# Reshaping a minibinder against a DUF6173 family protein

The starting design was an 80-residue minibinder, with three helices and a short strand, set against a DUF6173 family protein from Clostridiaceae.

Target sequence: MELNYLNASGKSAVTGNPPLKEILNAIQAFEQNLEEHQEIALKLGGFGQSLTMFAEEIQCINDNMILFKGVSPHGEACTLIQHISQVNFILAAVPKSRDAETARRIKFMI

Starting binder: SEEEEMEELYKSLQAELRDKNLTLEEKKEKAIKFVEERIEYSKEKGYDTKVLEELLAALKIVLKEMKDPNFILIFNLPPQ

Predicted structure:
Amino acid sequence: MELNYLNASGKSAVTGNPPLKEILNAIQAFEQNLEEHQEIALKLGGFGQSLTMFAEEIQCINDNMILFKGVSPHGEACTLIQHISQVNFILAAVPKSRDAETARRIKFMI
Amino acid sequence: SEEEEMEELYKSLQAELRDKNLTLEEKKEKAIKFVEERIEYSKEKGYDTKVLEELLAALKIVLKEMKDPNFILIFNLPPQ
């Protein structure tokens, strides 16, 4: 099952700077609608690059900065730093790895 | 273009962060210097620097606690 994501394609999705709370609520809502064996993949493009990471933790430094901590598809520790005015990631529902007993859920450290 | 030059500089930073010959502290310094240089460039062009300055502050906090020399670090740069 594919779900539409928080942001539209990157250029127009951040018209106006949505409050941090609304961004976090949208991620939580997306996660709450996942099937048991699904987890969130964050997808980000820019500067001719693409990144997929599996977020395990979200932290906010101040009202304007979101930190996503997790792992890359290759299992490497990965940190994403975004300013709320530059949010352009896509949320995707993907099946958990066959090697994992449970699907990831994000710990919100707010 | 300005955007293409920024993209190339960012890709160069990412290659340096993956360089096995650099120490953790050298990688931290390169990441901080990259953002500092983006701030200076923006000042020279008359662009607003607020988002970049907030990014720099957040980056310093993240890197202070970073212990893994193989860390992957991704951040977005403002279009300005």
């Amino acid at each position: 099952m594919e779900l539409n994501y928080l942001n539209a394609s990157g250029k127009s999705a951040v018209t106006g700077n949505p409050p941090l709370k609304e961004i976090l609520n949208a991620i939580q809502a997306f996660e709450q609608n996942l099937e048991e064996h699904q987890e969130i993949a964050l997808k980000l493009g820019g500067f001719g690059q693409s990144l997929t990471m599996f977020a395990e933790e979200i932290q906010c430094i101040n009202d304007n900065m979101i930190l996503f901590k997790g792992v890359s598809p290759h299992g490497e520790a990965c940190t994403l730093i975004q300013h709320i005015s530059q949010v352009n990631f896509i949320l995707a529902a993907v099946p958990k790895s066959r090697d994992a007993e449970t699907a990831r859920r994000i710990k919100f450290m707010i | 273009s300005e955007e293409e030059e920024m993209e190339e500089l960012y890709k160069s930073l990412q290659a340096e962060l993956r360089d096995k010959n650099l120490t953790l502290e050298e990688k931290k310094e390169k990441a901080i210097k990259f953002v500092e240089e983006r701030i200076e460039y923006s000042k020279e062009k008359g662009y607003d620097t607020k988002v970049l300055e907030e990014l720099l502050a957040a980056l310093k906090i993240v890197l202070k606690e970073m212990k893994d020399p193989n860390f992957i670090l991704i951040f977005n740069l403002p279009p300005q």

The binder's strand paired with target Ala77, Thr79 and Ile81 through backbone hydrogen bonds. Its third helix lay across the target's strands, while its first leaned on the loop carrying target Phe47.

All structures and binding changes here were predicted by a model, not measured. Each round mutated the incumbent, the best binder so far.

## Round 1: S42F/I61E

Binder Ser42 had no steady contact with the target, and binder Ile61 rested against the target's own Ile61. The calculation favored the pair, which became the incumbent. Phe42 stayed off the interface and Glu61 only grazed its partner, while binder Ile74 reached target Leu44. That hydrophobic contact may have helped, but neither mutation could be credited alone.

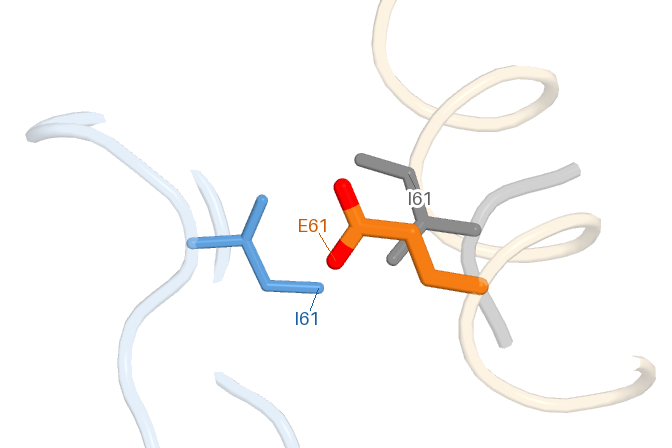
I61E beside target Ile61, with the old side chain gray, the new one orange and target residues blue. The close-ups each come from a single predicted structure, whose polar contacts are dashed; the description keeps to bonds found in a majority of the models.

## Round 2: L59M/E61K/L73V/I74A

Binder Leu59 and Leu73 pressed on target Ile81, Glu61 brushed target Ile61, and Ile74 nestled among target Leu44, Leu51 and Leu80. This set was strongly disfavored. Met59 and Lys61 behaved like their predecessors, but Val73 drew back, and Ala74 lost the leucines and its backbone bond to target Thr79. Stripping hydrophobic bulk from the strand was the likeliest cost.

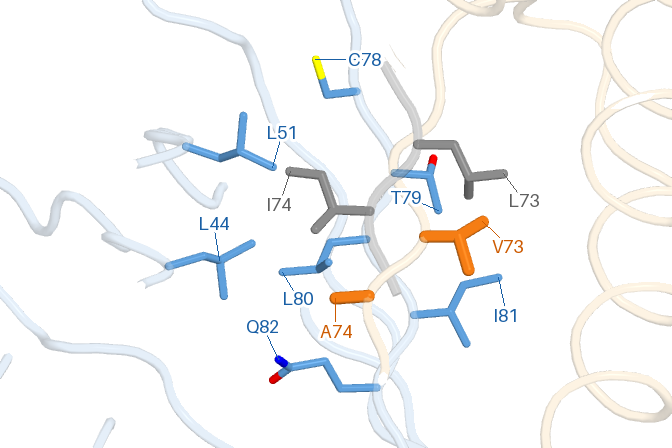
I74A and L73V near target Leu44, Leu51, Leu80 and Ile81.

## Round 3: I72T/I74V

Binder Ile72 lay against target Glu76 and Cys78, and Ile74 against the three leucines. The calculation disfavored this variant. The backbone pairing survived, but Thr72 lost target Glu76 and Val74 lost target Leu44, suggesting that side-chain reach mattered too.

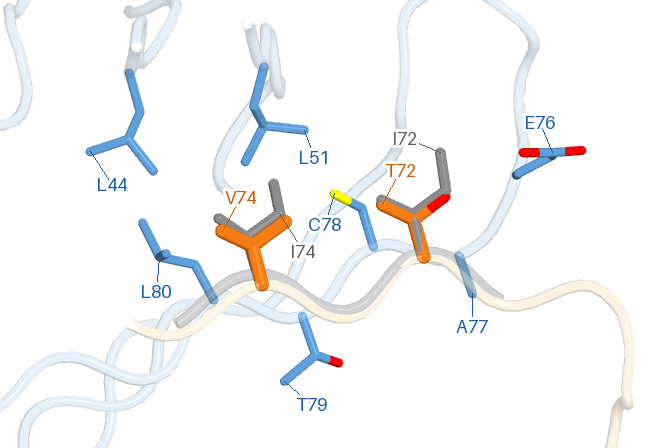
I74V and I72T with target Leu44, Leu51, Glu76 and Cys78.

## Round 4: L59R/E61P

In the third helix, binder Leu59 met target Ile81 and Glu61 skimmed target Ile61. The variant was heavily disfavored, and the model could not place it with confidence. Proline may have disrupted the helix, or arginine may have put a charge in hydrophobic surroundings.

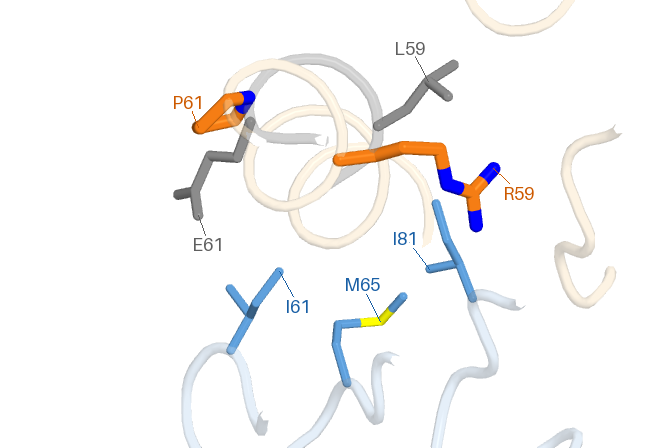
L59R and E61P, laid onto the earlier design's pose, near target Ile61, Met65 and Ile81.

## Round 5: I72L/N76Q

Binder Ile72 touched target Glu76 and Cys78, while Asn76 hydrogen-bonded to the backbone of target Gln86. The calculation disfavored the pair by a wide margin. Leu72 lost target Glu76, and the longer Gln76 lost the hydrogen bond. Both swaps preserved the chemistry, so shape and length were probably at issue.

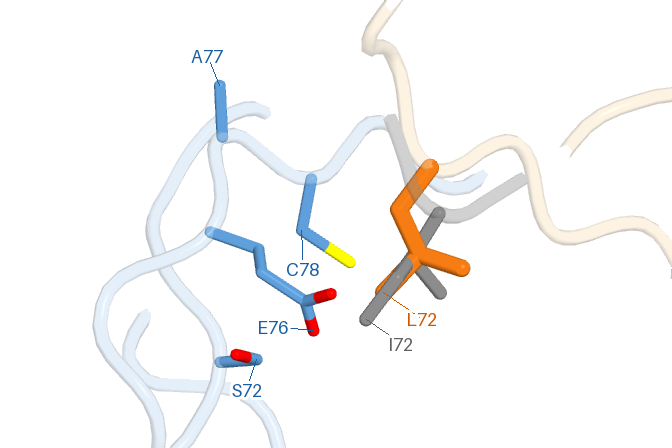
I72L beside target Glu76, Ala77 and Cys78.

## Round 6: V51I/L59I

Binder Val51 sat on target His83, and Leu59 on target Ile81. These mutations were favored and carried forward. Ile51 kept the histidine contact, while Ile59 eased away from its partner. Binder Met66 and Leu73 gained target Ala77 and Thr79 respectively, but other helix contacts were lost, leaving no clear explanation.

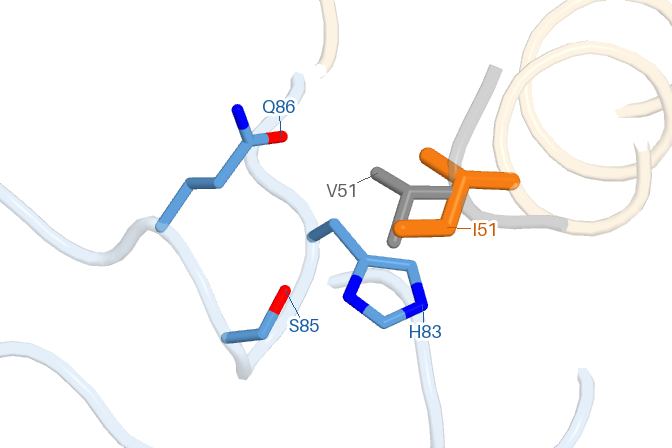
V51I near target His83, Ser85 and Gln86.

## Round 7: F71Y/F75E

On the binder's strand, Phe71 only brushed target Ala77, and Phe75 target Ile81. The calculation strongly disfavored the variant and found no reliable placement for it. These rings may have supported the binder's own fold, a job for which a charged glutamate would be poorly suited.

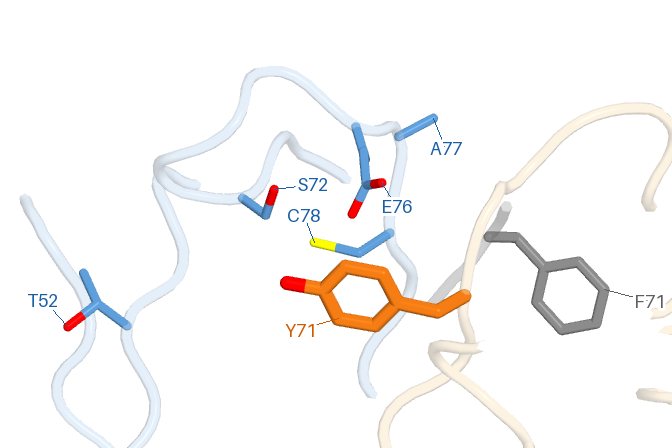
F71Y near target Glu76, Ala77 and Cys78.

## Round 8: Q14L/Y41F

Neither binder Gln14 nor Tyr41 had a lasting contact with the target. The calculation was essentially indifferent, and the incumbent stayed. Leu14 just reached target Leu51, and Phe41 remained clear. Binder Arg18 gained a salt bridge to target Glu76 while Leu73 lost contacts, changes that may have cancelled.

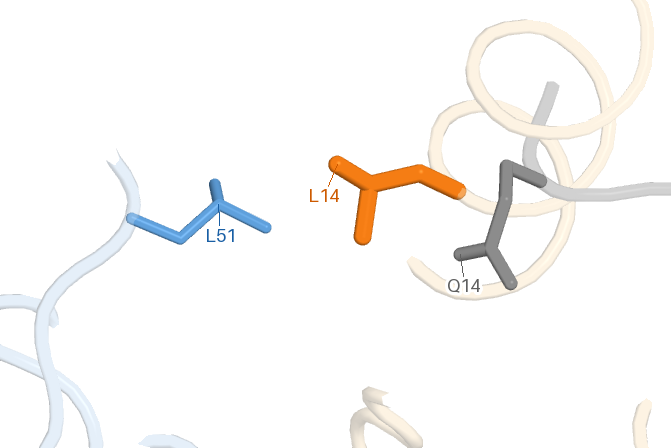
Q14L beside target Leu51.

## Round 9: I59S/F71M/I72H/N76T

Binder Ile59 and Phe71 lightly touched target Ile81 and Ala77, Ile72 covered target Glu76 and Cys78, and Asn76 bonded to target Gln86. Together the mutations were sharply disfavored. Met71 spread along target Ala77 to Thr79, but His72 lost target Glu76 and Thr76 switched to target Gln82. Those losses echoed round 5, although polar Ser59 may also have loosened the binder's packing.

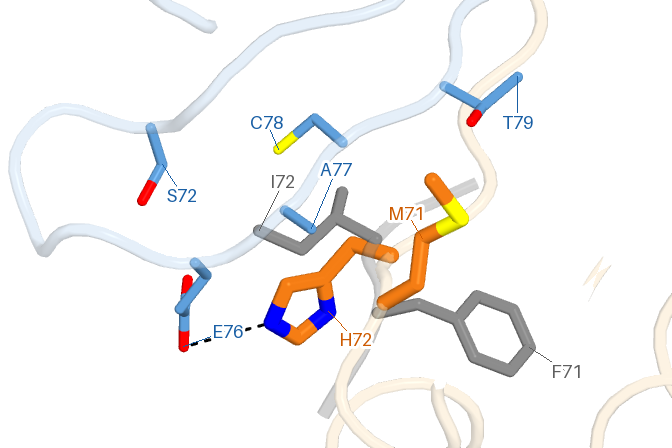
I72H and F71M along target Glu76 to Thr79.

## Round 10: D19N/L55Q

Binder Asp19 sat in a loop with no steady target contact, and Leu55 leaned on target Ile81. The calculation disfavored the pair. Asn19 stayed off the interface, while Gln55 shifted to target Met65. Losing a hydrophobic contact could have hurt, though its effect was not separated from that of the lost charge.

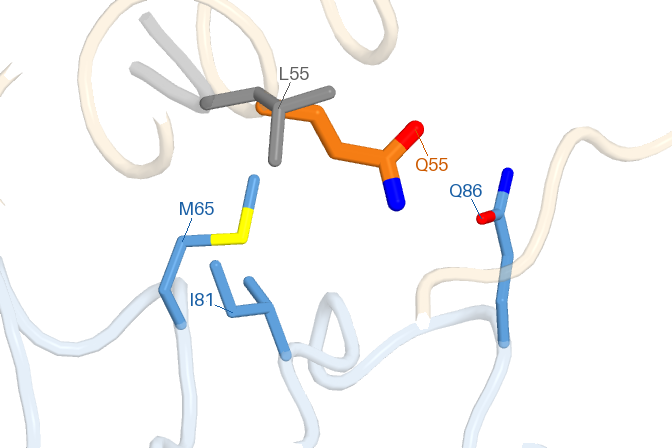
L55Q among target Met65, Ile81 and Gln86.

## Round 11: Q14L/L55Q

Binder Gln14 had no regular partner, and Leu55 again started against target Ile81. This combination was neither favored nor disfavored, and was set aside. Gln55 hydrogen-bonded to the backbone of target Ile81, and Leu14 grazed target Gln49 and Leu51. The first helix gained contacts with target Gly48 and Leu51, perhaps offsetting losses around the strand.

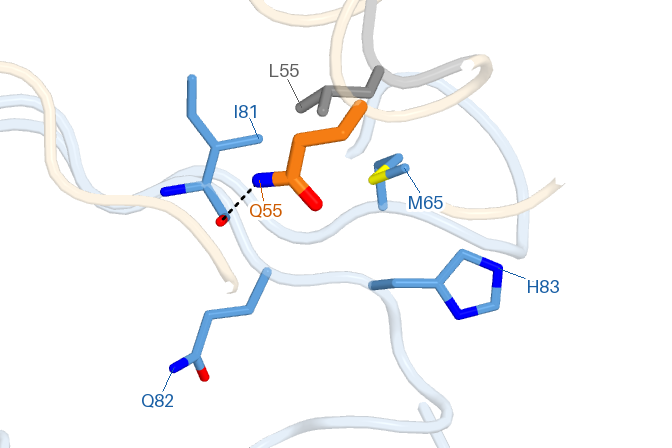
L55Q near target Met65, Ile81 and His83.

## Round 12: Q14L/L52D/L55Q/E61M

Of these binder residues, only Leu55 steadily touched the target, at its Ile81. The calculation favored the set, making it the incumbent. Met61 settled against target Ile61, Gln55 met target Met65, Leu14 again made glancing contacts, and Asp52 made no steady ones. Comparison with round 11 pointed to L52D, E61M or both. Methionine's flexible, nonpolar chain plausibly suited the isoleucine opposite.

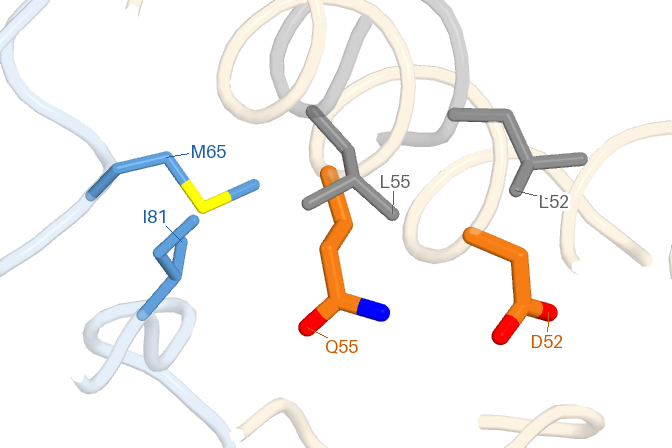
L55Q and L52D near target Met65 and Ile81.

## Round 13: L14N/N76H

Binder Leu14 skimmed target Gln49 and Leu51, and Asn76 now only brushed target Ile81 to His83 and Gln86. The pair was strongly disfavored, even though His76 bonded to the backbone of target Gln86. Asn14 lost touch, and binder Glu7, Tyr10 and Arg18 each shed a contact, so a loosened first helix may have been responsible.

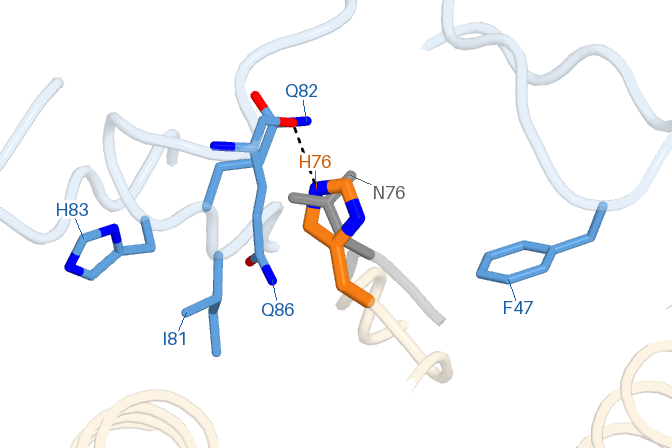
N76H near target Gln82, His83 and Gln86.

## Round 14: K11S/I74V

Binder Lys11 hydrogen-bonded to the backbone of target Gly48, and Ile74 now contacted target Leu44, Phe47, Leu51, Cys78 and Leu80. The calculation heavily disfavored this variant. Ser11 bonded to the backbone of target Phe47 instead, Val74 lost target Cys78, and the first helix gave up further contacts. Both replacements were probably too short for a close fit.

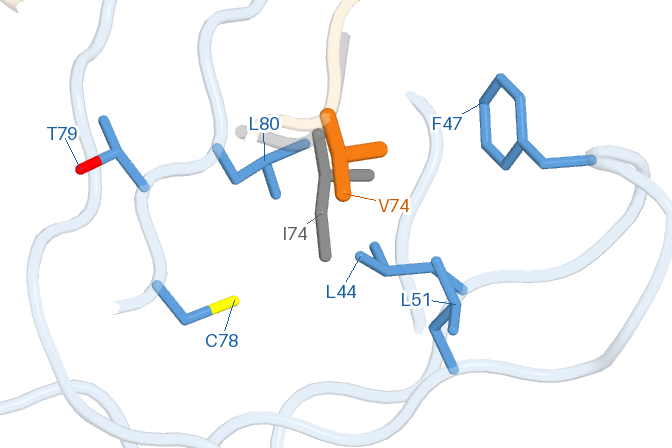
I74V among target Leu44, Phe47, Leu51, Cys78 and Leu80.

## Round 15: E7D/N70D/F75V/L77I

Binder Glu7 lay along target Gly46 to Gly48, Asn70 paired with the backbone of target Ala77, and Leu77 rested on target Phe47, which Phe75 brushed. The set was disfavored by a large margin. Asp7 gained a backbone bond to target Gly48 but lost target Gly46, Asp70 lost its pairing, and Ile77 left the ring that Val75 still grazed. Several small losses may have added up.

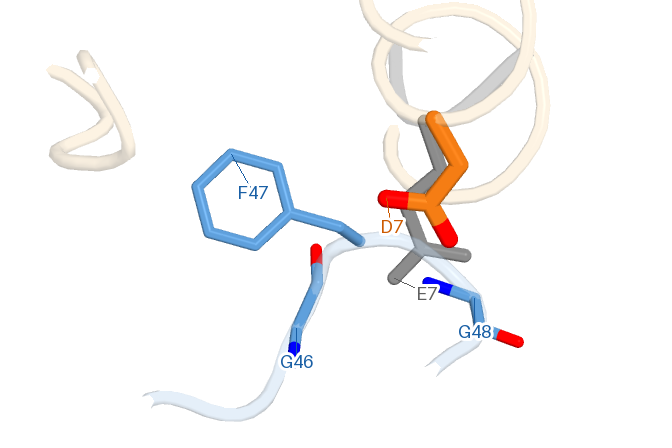
E7D against target Gly46, Phe47 and Gly48.

## Round 16: E7V/I74T

Binder Glu7 followed the target's glycine-rich loop, and Ile74 filled the hydrophobic patch next to it. The calculation sharply disfavored the pair. Val7 retained only target Phe47. Thr74 kept only target Leu80 and lost its backbone bonds, suggesting that a small polar residue could not anchor the strand.

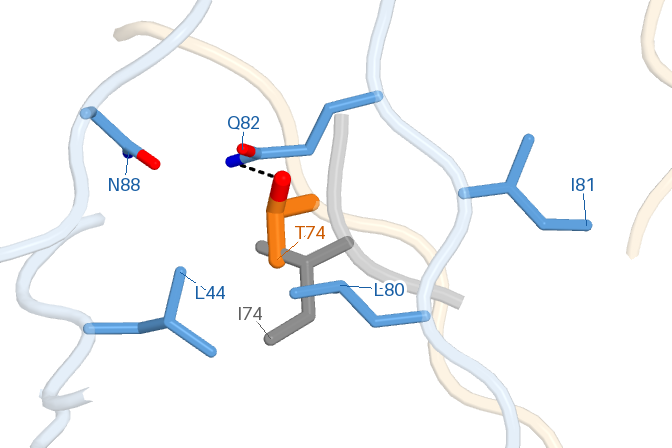
I74T, with the old binder laid onto the new pose, near target Leu44, Leu80 and Ile81.

## Round 17: K11G/R18H/I74A/L77V

Binder Lys11 held target Gly48, Arg18 formed a salt bridge with target Glu76, Ile74 occupied its patch, and Leu77 touched target Phe47. This variant was strongly disfavored. Val77 kept its contact, but Gly11 and His18 lost theirs, and Ala74 retained only backbone bonds. The vacated patch and broken salt bridge were both plausible causes.

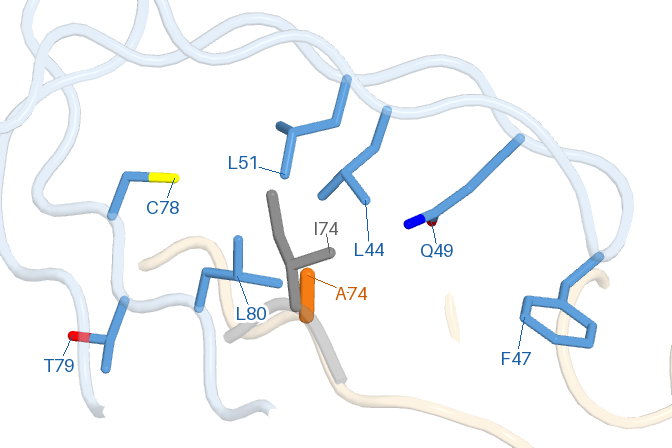
I74A facing target Leu44, Phe47, Leu51 and Leu80.

## Round 18: Y10D/A58S

Binder Tyr10 lay on target Phe47 and Leu51, and Ala58 fitted against target Ile61 and Met65. The calculation disfavored these mutations heavily. Asp10 kept only the phenylalanine, and Ser58 merely grazed the isoleucine. Both put polar groups against hydrophobic surfaces, probably a poor trade for the water they would have to shed.

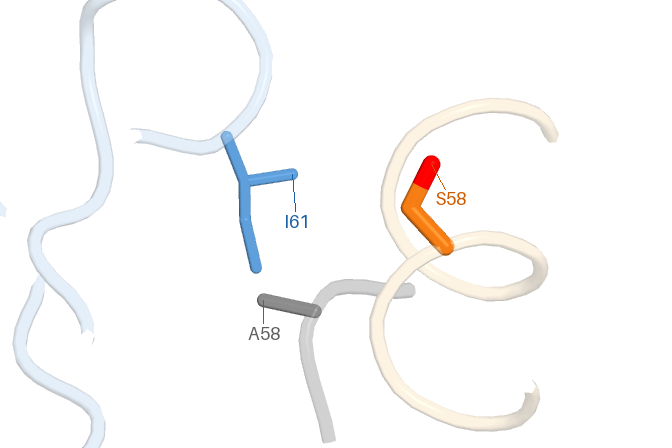
A58S, with the old binder laid onto the new pose, beside target Ile61.

## The resulting design

The best design came from round 12 and differed from the start by Q14L/S42F/V51I/L52D/L55Q/L59I/I61M. The calculation strongly favored it over the starting binder and modelled its interface confidently.

Final binder: SEEEEMEELYKSLLAELRDKNLTLEEKKEKAIKFVEERIEYFKEKGYDTKIDEEQLAAIKMVLKEMKDPNFILIFNLPPQ

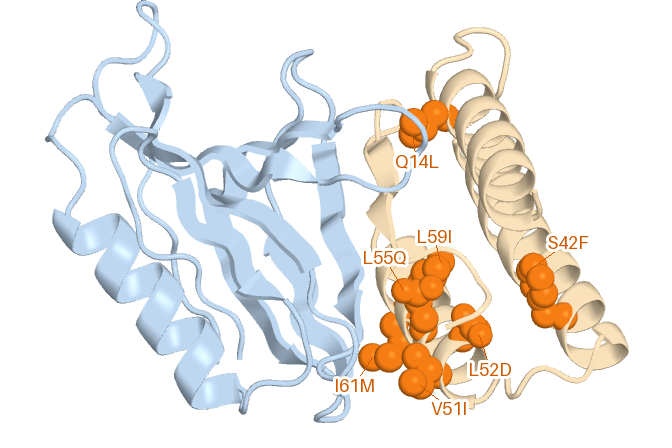
The whole final complex, with the target pale blue, the binder pale orange and side chains that differ from the start as orange spheres.

## What this target wants

The predictions favored a binder strand paired with target Ala77, Thr79 and Ile81, carrying isoleucines at 72 and 74. Binder Ile74 bridged target Leu44, Phe47, Leu51, Cys78 and Leu80. Every variant replacing either isoleucine was disfavored, though always alongside other mutations.

On the binder's first helix, the favored arrangement had long Glu7 and Lys11 at the target's glycine-rich loop, aromatic Tyr10 on target Phe47 and Leu51, and Arg18 opposite target Glu76. The third helix offered nonpolar Ala58, Ile59, Met61 and Val62 to target Ile61, Met65, Leu67 and Ile81, while its Glu54 hydrogen-bonded to target Asn64 and His83.

The predictions also favored leaving binder Phe71, Phe75 and Asn76 alone, and avoiding proline in the third helix, shortened anchoring side chains, and polar groups on the hydrophobic patch beside target Phe47.